Interviewer: The target is a bacterial lipoyl-binding domain-containing protein: MSVKVKSEVVGSVWKCECETGQTVGEGDVLFIIESMKMEIPVEATHAGTVSEVLVKEGESIAEGQLLAVVDPA

The starting antibody Fv is: VH: EVQLVQSGAEVKKPGESLKISCKGSGYTNTNGFVGWVRQMPGKGLEWMGIISTSNSFIRYSPSFQGQVTISADKSITTAYLQWSSLKASDTAMYYCARNEEDDDDDELHWGQGTLVTVSS VL: DIVMTQTPLSSPVTLGQPASISCRSSQSVLDRDGTSDLYWLQQRPGQPPRLLIYEASNRASGVPDRFSGSGAGTDFTLKISRVEAEDVGVYYCMQMLHIPWTFGGGTKVEIK

A model of the two together, with the target as the first chain:
Amino acid sequence: MSVKVKSEVVGSVWKCECETGQTVGEGDVLFIIESMKMEIPVEATHAGTVSEVLVKEGESIAEGQLLAVVDPA
Amino acid sequence: EVQLVQSGAEVKKPGESLKISCKGSGYTNTNGFVGWVRQMPGKGLEWMGIISTSNSFIRYSPSFQGQVTISADKSITTAYLQWSSLKASDTAMYYCARNEEDDDDDELHWGQGTLVTVSS
Amino acid sequence: DIVMTQTPLSSPVTLGQPASISCRSSQSVLDRDGTSDLYWLQQRPGQPPRLLIYEASNRASGVPDRFSGSGAGTDFTLKISRVEAEDVGVYYCMQMLHIPWTFGGGTKVEIK
Repeated sequence: MSVKVKSEVVGSVWKCECETGQTVGEGDVLFIIESMKMEIPVEATHAGTVSEVLVKEGESIAEGQLLAVVDPA
Repeated sequence: EVQLVQSGAEVKKPGESLKISCKGSGYTNTNGFVGWVRQMPGKGLEWMGIISTSNSFIRYSPSFQGQVTISADKSITTAYLQWSSLKASDTAMYYCARNEEDDDDDELHWGQGTLVTVSS
Repeated sequence: DIVMTQTPLSSPVTLGQPASISCRSSQSVLDRDGTSDLYWLQQRPGQPPRLLIYEASNRASGVPDRFSGSGAGTDFTLKISRVEAEDVGVYYCMQMLHIPWTFGGGTKVEIK
């Protein structure tokens, strides 16, 4: 079952550290979100393959917004 | 002028529960983060965790994960720090601190502290 | 976690003389705007912490100009040009760019 990677904060995508097709491990940083001058990493909760990346660097994002999809190993 | 007012000092016994509060006022903007900081007697400052005042974001220091609960009410004016079962080692001063988005020169405000004493 | 290392641990100073406090971060605290997210706090005896300097070099409201901050990236300095009796207390550096927020170990300034 695919894992939805969502933002927990309102902010903007500072860095995108993943791409479609990339293999990731649990705890790997997928995005860095800037919120209130803090840099907040969004990490993979499961090992797997990134099947979609739905945002790009500089994009404003809402709380709960889908950022990527990871297909578990 | 932003102000953070914490609830009063507490004297408790081990095993008791406790919830202390940090009420903010004077904001021009309700967006921000409230952090909780412990200062053990004679020691430095330790970050315990943070809660957003505008969304569901909460993070704990690894040392405090599972030890306390941080929450806020829906009006986002009051943040809370809560223990389900106090230990003597929880005796300390507890501060809240708040940063704010788009404020002027004073970006970080501190509450006056809540002294928690846990003893038999 | 970003480790903040302060020196000295104690700074006994003759009244009216300068004091200098160093803070080193284990990683850069430079944000995407090129601003260092480094804060200096003052804690007088029996009082809560108070914001003294924000973004490495900017004095918070009501802070006397004898306090100055400098540095960028990983190496920062707080200076008090002429120490007054009211400056006695513990000074902390702090970063809030990365979670967890981290503090230096503190520097006690006292009159000798």

Designer: Every structure and outcome here comes from prediction, not measurement.

Interviewer: Numbering each chain sequentially, with H: for heavy, L: for light and no prefix for the target, the first trial is H:E101M+L:R32S+L:E55Q. H:E101 touches M36, and L:E55 pairs with K37. L:R32 hydrogen-bonds to S12, lies against W14 and salt-bridges E34. Is predicted binding up, down or flat?

Designer: Far down, so the starting design stays. No reliable pose emerges. Removing salt bridges to both E34 and K37 may be responsible, but the substitutions can't be separated.

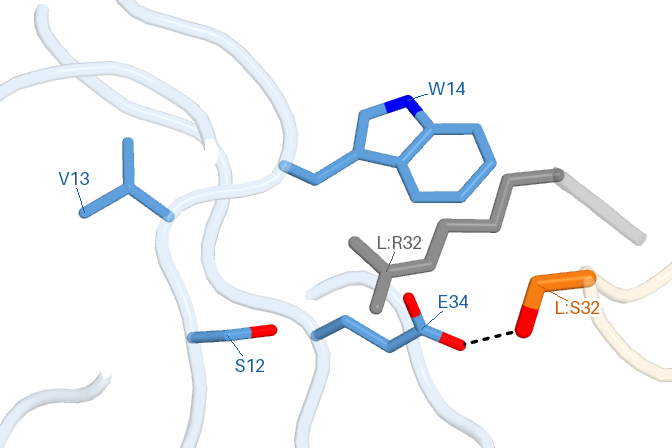
L:R32S near S12, W14 and E34, with the old side chain gray, the new one orange and target residues blue. Here and below, any dashes link polar atoms that lie close in one sampled model; a bond that most other predictions lack is treated as absent in the text.

Interviewer: H:S54R+H:R59S+L:R32K changes that arginine again, along with H:S54, which grazes E63, and H:R59, which salt-bridges E8. A weaker or stronger partner?

Designer: Weaker, the prediction suggests, and it is dropped. The pose is uncertain, though serine's inability to keep the E8 salt bridge could contribute.

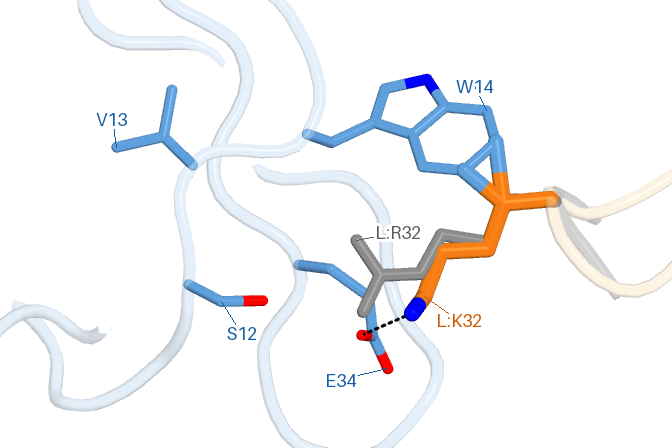
L:R32K near S12, W14 and E34.

Interviewer: L:M96 only brushes M38. Would L:M96L make the binder better?

Designer: Probably not; predicted binding looks unchanged. Leucine is just as marginal, and ties aren't carried forward.

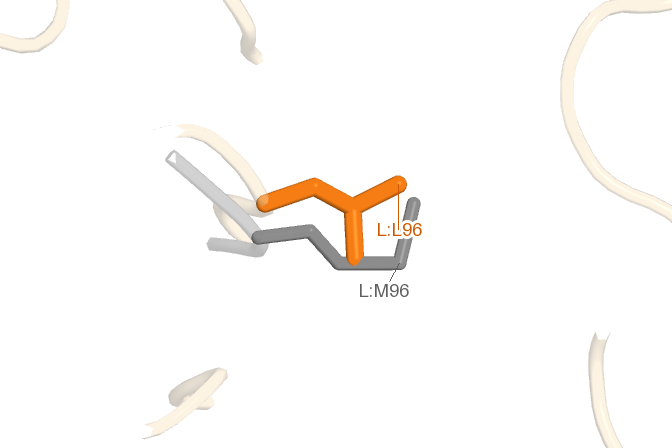
L:M96L, with no target residue close enough to draw.

Interviewer: H:F33T replaces a ring resting on M36 and M38. Up, down or flat?

Designer: Flat, as modelled. Threonine scarcely reaches M36, but shifts elsewhere may compensate: H:F57 meets M36, and H:D106 replaces L:E55 as a partner for K37.

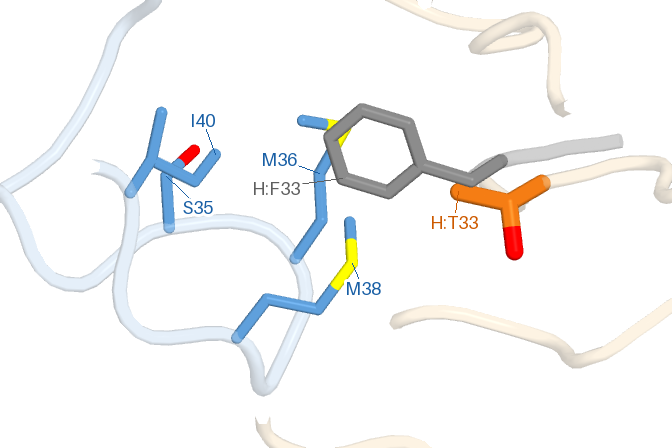
H:F33T near M36 and M38.

Interviewer: H:F33W+H:N55D+H:E101Y alters that ring, H:N55 against V9 and E63, and H:E101 against M36. Weaker or stronger?

Designer: Neither, by prediction. H:W33 keeps M36 but loses M38, H:D55 hydrogen-bonds to the V10 backbone and touches E63, and H:Y101 covers M36 and K37. Gains and losses may cancel.

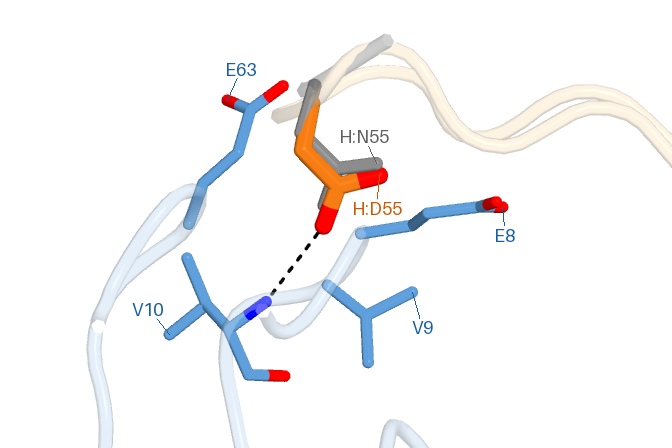
H:N55D near V9, V10 and E63.

Interviewer: L:R32W replaces the arginine that engages S12, W14 and E34. Would it help?

Designer: Probably not; computed binding is about the same. Tryptophan gives up the hydrogen bond and salt bridge but spreads across W14, E34, K37, M38 and E39, apparently a fair trade.

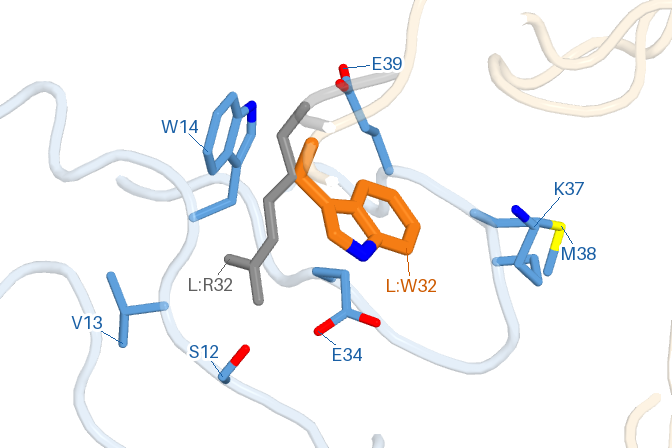
L:R32W near W14, E34, K37, M38 and E39.

Interviewer: H:N99L changes a CDR-H3 residue that hardly reaches M36. Which way does binding go?

Designer: Up, in the prediction, making this the best design so far. Leucine settles against M38, and a nonpolar side chain plausibly suits methionine better than an amide does. Elsewhere H:F33 gains V9 and H:S54 hydrogen-bonds to E63, while H:N55 lets go of both.

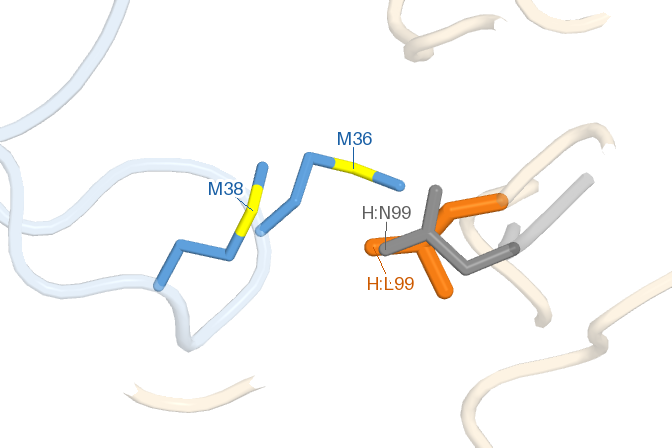
H:N99L near M36 and M38.

Interviewer: H:N31, in CDR-H1, skims V10 and M36. Is H:N31Y a weaker or stronger partner?

Designer: Stronger, it appears from the model, and it is kept alongside H:N99L. Tyrosine lies against both residues and hydrogen-bonds to the V10 backbone. Its length probably closes a gap that asparagine leaves open.

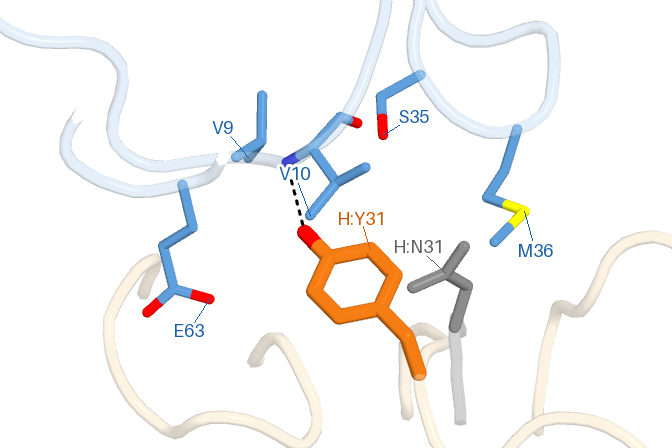
H:N31Y near V10 and M36.

Interviewer: H:S54, in CDR-H2, now hydrogen-bonds to E63. Would H:S54M improve things?

Designer: Probably not; predicted binding is worse, so serine stays. Methionine touches E63 without the hydrogen bond, suggesting that this carboxylate prefers a donor to nonpolar bulk.

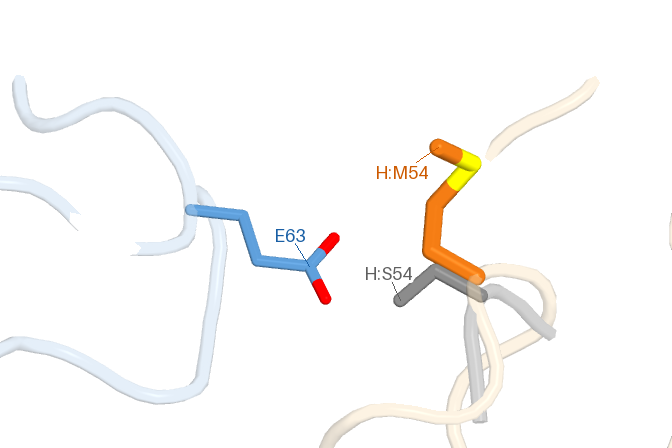
H:S54M near E63.

Interviewer: And H:S54T, at that same contact with E63: up, down or flat?

Designer: Computed as flat, so it isn't adopted. Threonine keeps the hydrogen bond and adds packing, while L:R32 loses its bond to S12. The retained hydroxyl likely explains why threonine is tolerated.

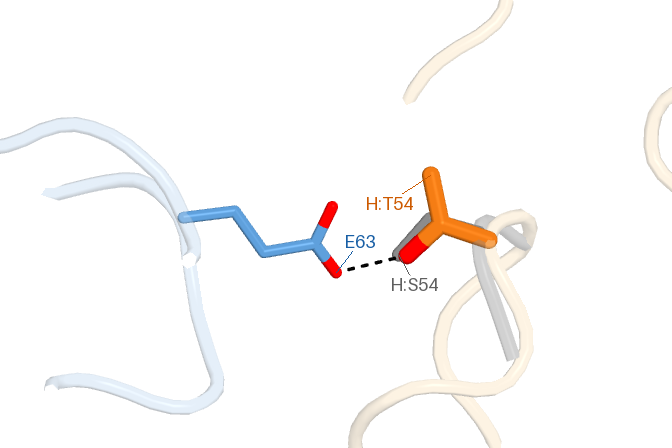
H:S54T near E63.

Interviewer: Take H:Y31P+H:S56D+H:E107S. H:Y31 holds V10 and M36, H:S56 hydrogen-bonds to E63 and the E8 backbone, and H:E107 salt-bridges K37. Weaker or stronger?

Designer: Far weaker in the model, and discarded. Proline only grazes M36, and the other new residues make no lasting contact. Aspartate may be repelled by E8 and E63, but each substitution removes interactions, so none can be singled out.

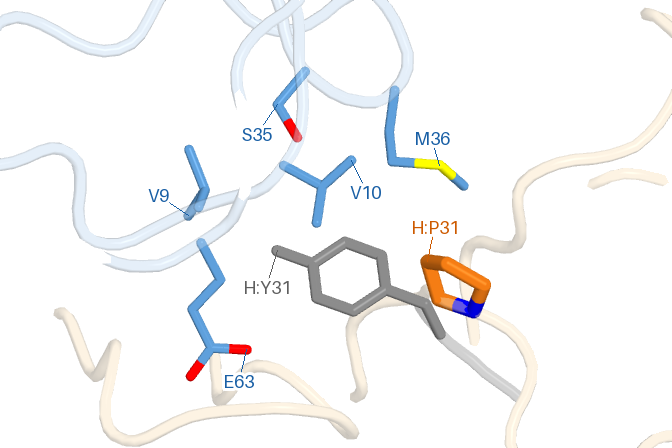
H:Y31P near V10 and M36.

Interviewer: H:F57E+H:E107A+L:D31F changes the ring lying on E8, V9 and I40, that same K37 partner, and an aspartate just reaching E39. Would it make a better binder?

Designer: Probably not; the prediction is far worse, with no dependable pose, so it is set aside. Trading a ring for an acid beside E8 and removing a K37 salt bridge are both plausible causes.

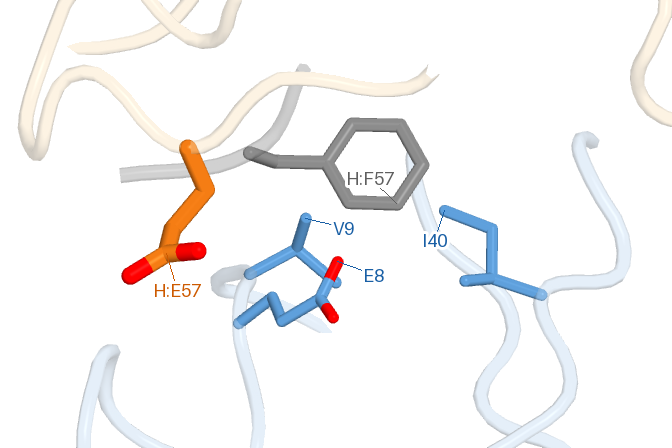
H:F57E near E8, V9 and I40.

Interviewer: L:L97, in CDR-L3, rests against E39, and their backbones share a hydrogen bond. Does L:L97E send binding up, down or nowhere?

Designer: Sharply down, as computed, so leucine stays. The backbone bond survives, but the new carboxylate sits close to that of E39. Repulsion is the likely reason.

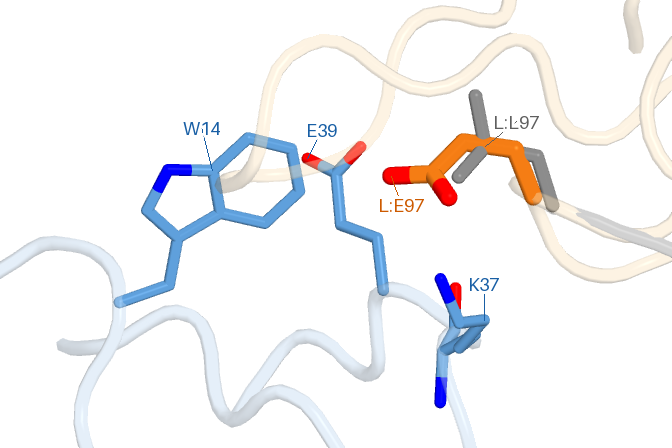
L:L97E near W14, K37 and E39.

Interviewer: In H:I50V+H:S56N+H:E101M, the old isoleucine touches M38, the serine bonds to E8 and E63, and the glutamate touches M36. Weaker or stronger?

Designer: Predicted to be much weaker, and not kept. H:M101 reaches M36 and K37, but H:V50 and H:N56 lack stable contacts, and H:Y31 loses its V10 hydrogen bond. The losses presumably outweigh the gains, though their shares are unknown.

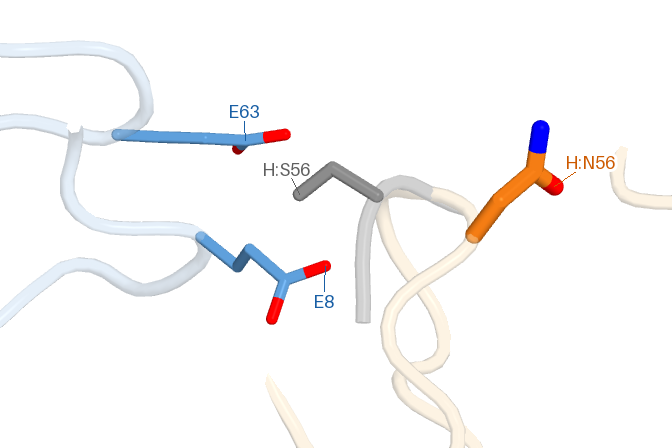
H:S56N near E8 and E63.

Interviewer: H:G32 sits at the edge of M36. Would H:G32A be an improvement?

Designer: Probably not; modelled binding holds level, and glycine stays. Alanine remains peripheral, and a new contact between L:W101 and M38 brings no evident benefit.

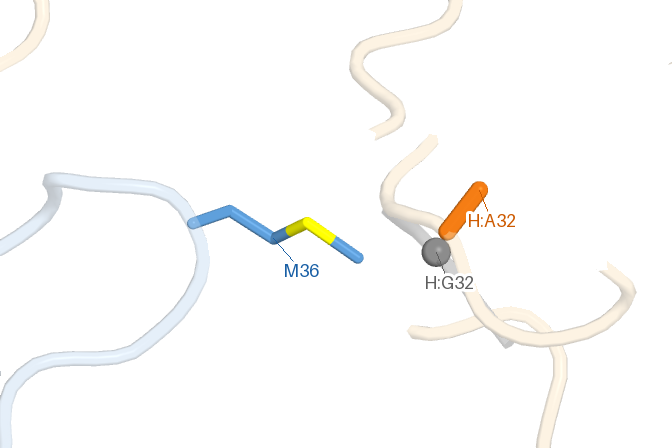
H:G32A near M36.

Interviewer: L:M96I revisits the methionine that brushes M38. Up, down or flat?

Designer: Flat by prediction, leaving the best design so far in place. Isoleucine skims M36, K37 and M38, and L:D37 meets K37. Like leucine here, it probably makes too little contact to matter.

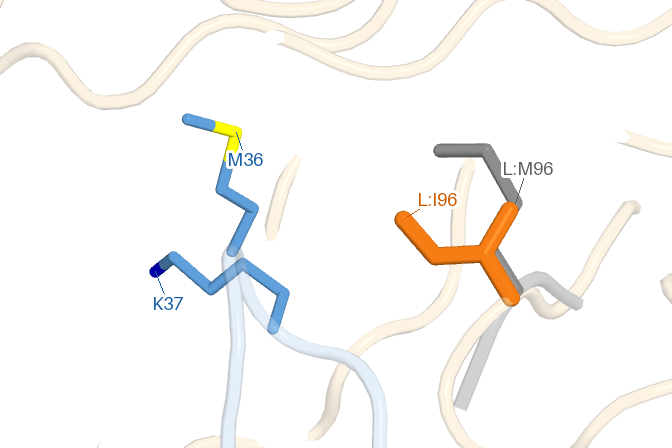
L:M96I near M36 and K37.

Interviewer: Consider H:S54T+H:D106I+L:H98K. H:S54 bonds to E63, H:D106 has no consistent contact, and L:H98 leans on E39. Weaker or stronger?

Designer: Stronger, the model suggests, and all three are kept. H:T54 retains the E63 bond, H:I106 lies against K37, and L:K98 salt-bridges E39. L:D31 and L:D33 also pair with K37, while L:W101 replaces L:I99 against M38. Since H:S54T alone is flat, the gain probably involves one or both of the others, perhaps through better charge pairing.

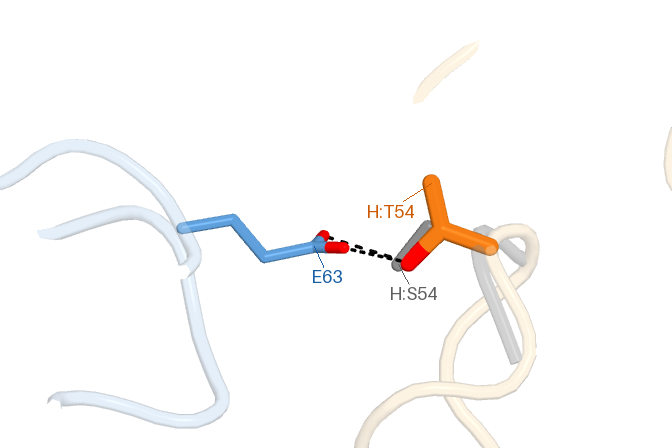
H:S54T near E63.

Interviewer: Which design is best overall?

Designer: The one carrying H:N31Y+H:S54T+H:N99L+H:D106I+L:H98K, predicted to bind far better than the start: VH: EVQLVQSGAEVKKPGESLKISCKGSGYTNTYGFVGWVRQMPGKGLEWMGIISTTNSFIRYSPSFQGQVTISADKSITTAYLQWSSLKASDTAMYYCARLEEDDDDIELHWGQGTLVTVSS VL: DIVMTQTPLSSPVTLGQPASISCRSSQSVLDRDGTSDLYWLQQRPGQPPRLLIYEASNRASGVPDRFSGSGAGTDFTLKISRVEAEDVGVYYCMQMLKIPWTFGGGTKVEIK

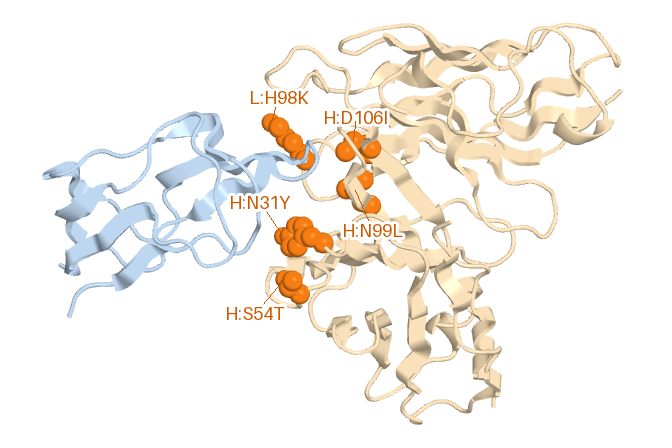
The final complex, with the target pale blue, the binder pale orange and side chains that differ from the start as orange spheres.

Interviewer: What does this target want from a binder?

Designer: The predictions favor nonpolar cover for M36, M38, V9 and V10. The clearest evidence is for H:L99 and for H:Y31, which adds a backbone hydrogen bond, since each helps as a single substitution. H:F33, H:I50, H:F57 and L:W101 complete that surface, although H:F33 can give way to threonine.

Around it, they favor partners suited to the target's charges: small hydroxyl side chains at H:54 and H:56 for E63, H:R59 for E8, L:K98 for E39, and light-chain acids plus H:I106 for K37. Much of that rests on combined substitutions and is less certain. Beside W14 and E34, arginine and tryptophan serve about equally at L:32.

They disfavor an acid at L:97 beside E39, methionine in place of the hydroxyl at H:54, and combinations that strip several established contacts. Modest changes at the fringe, at H:32 or L:96, offer no predicted gain.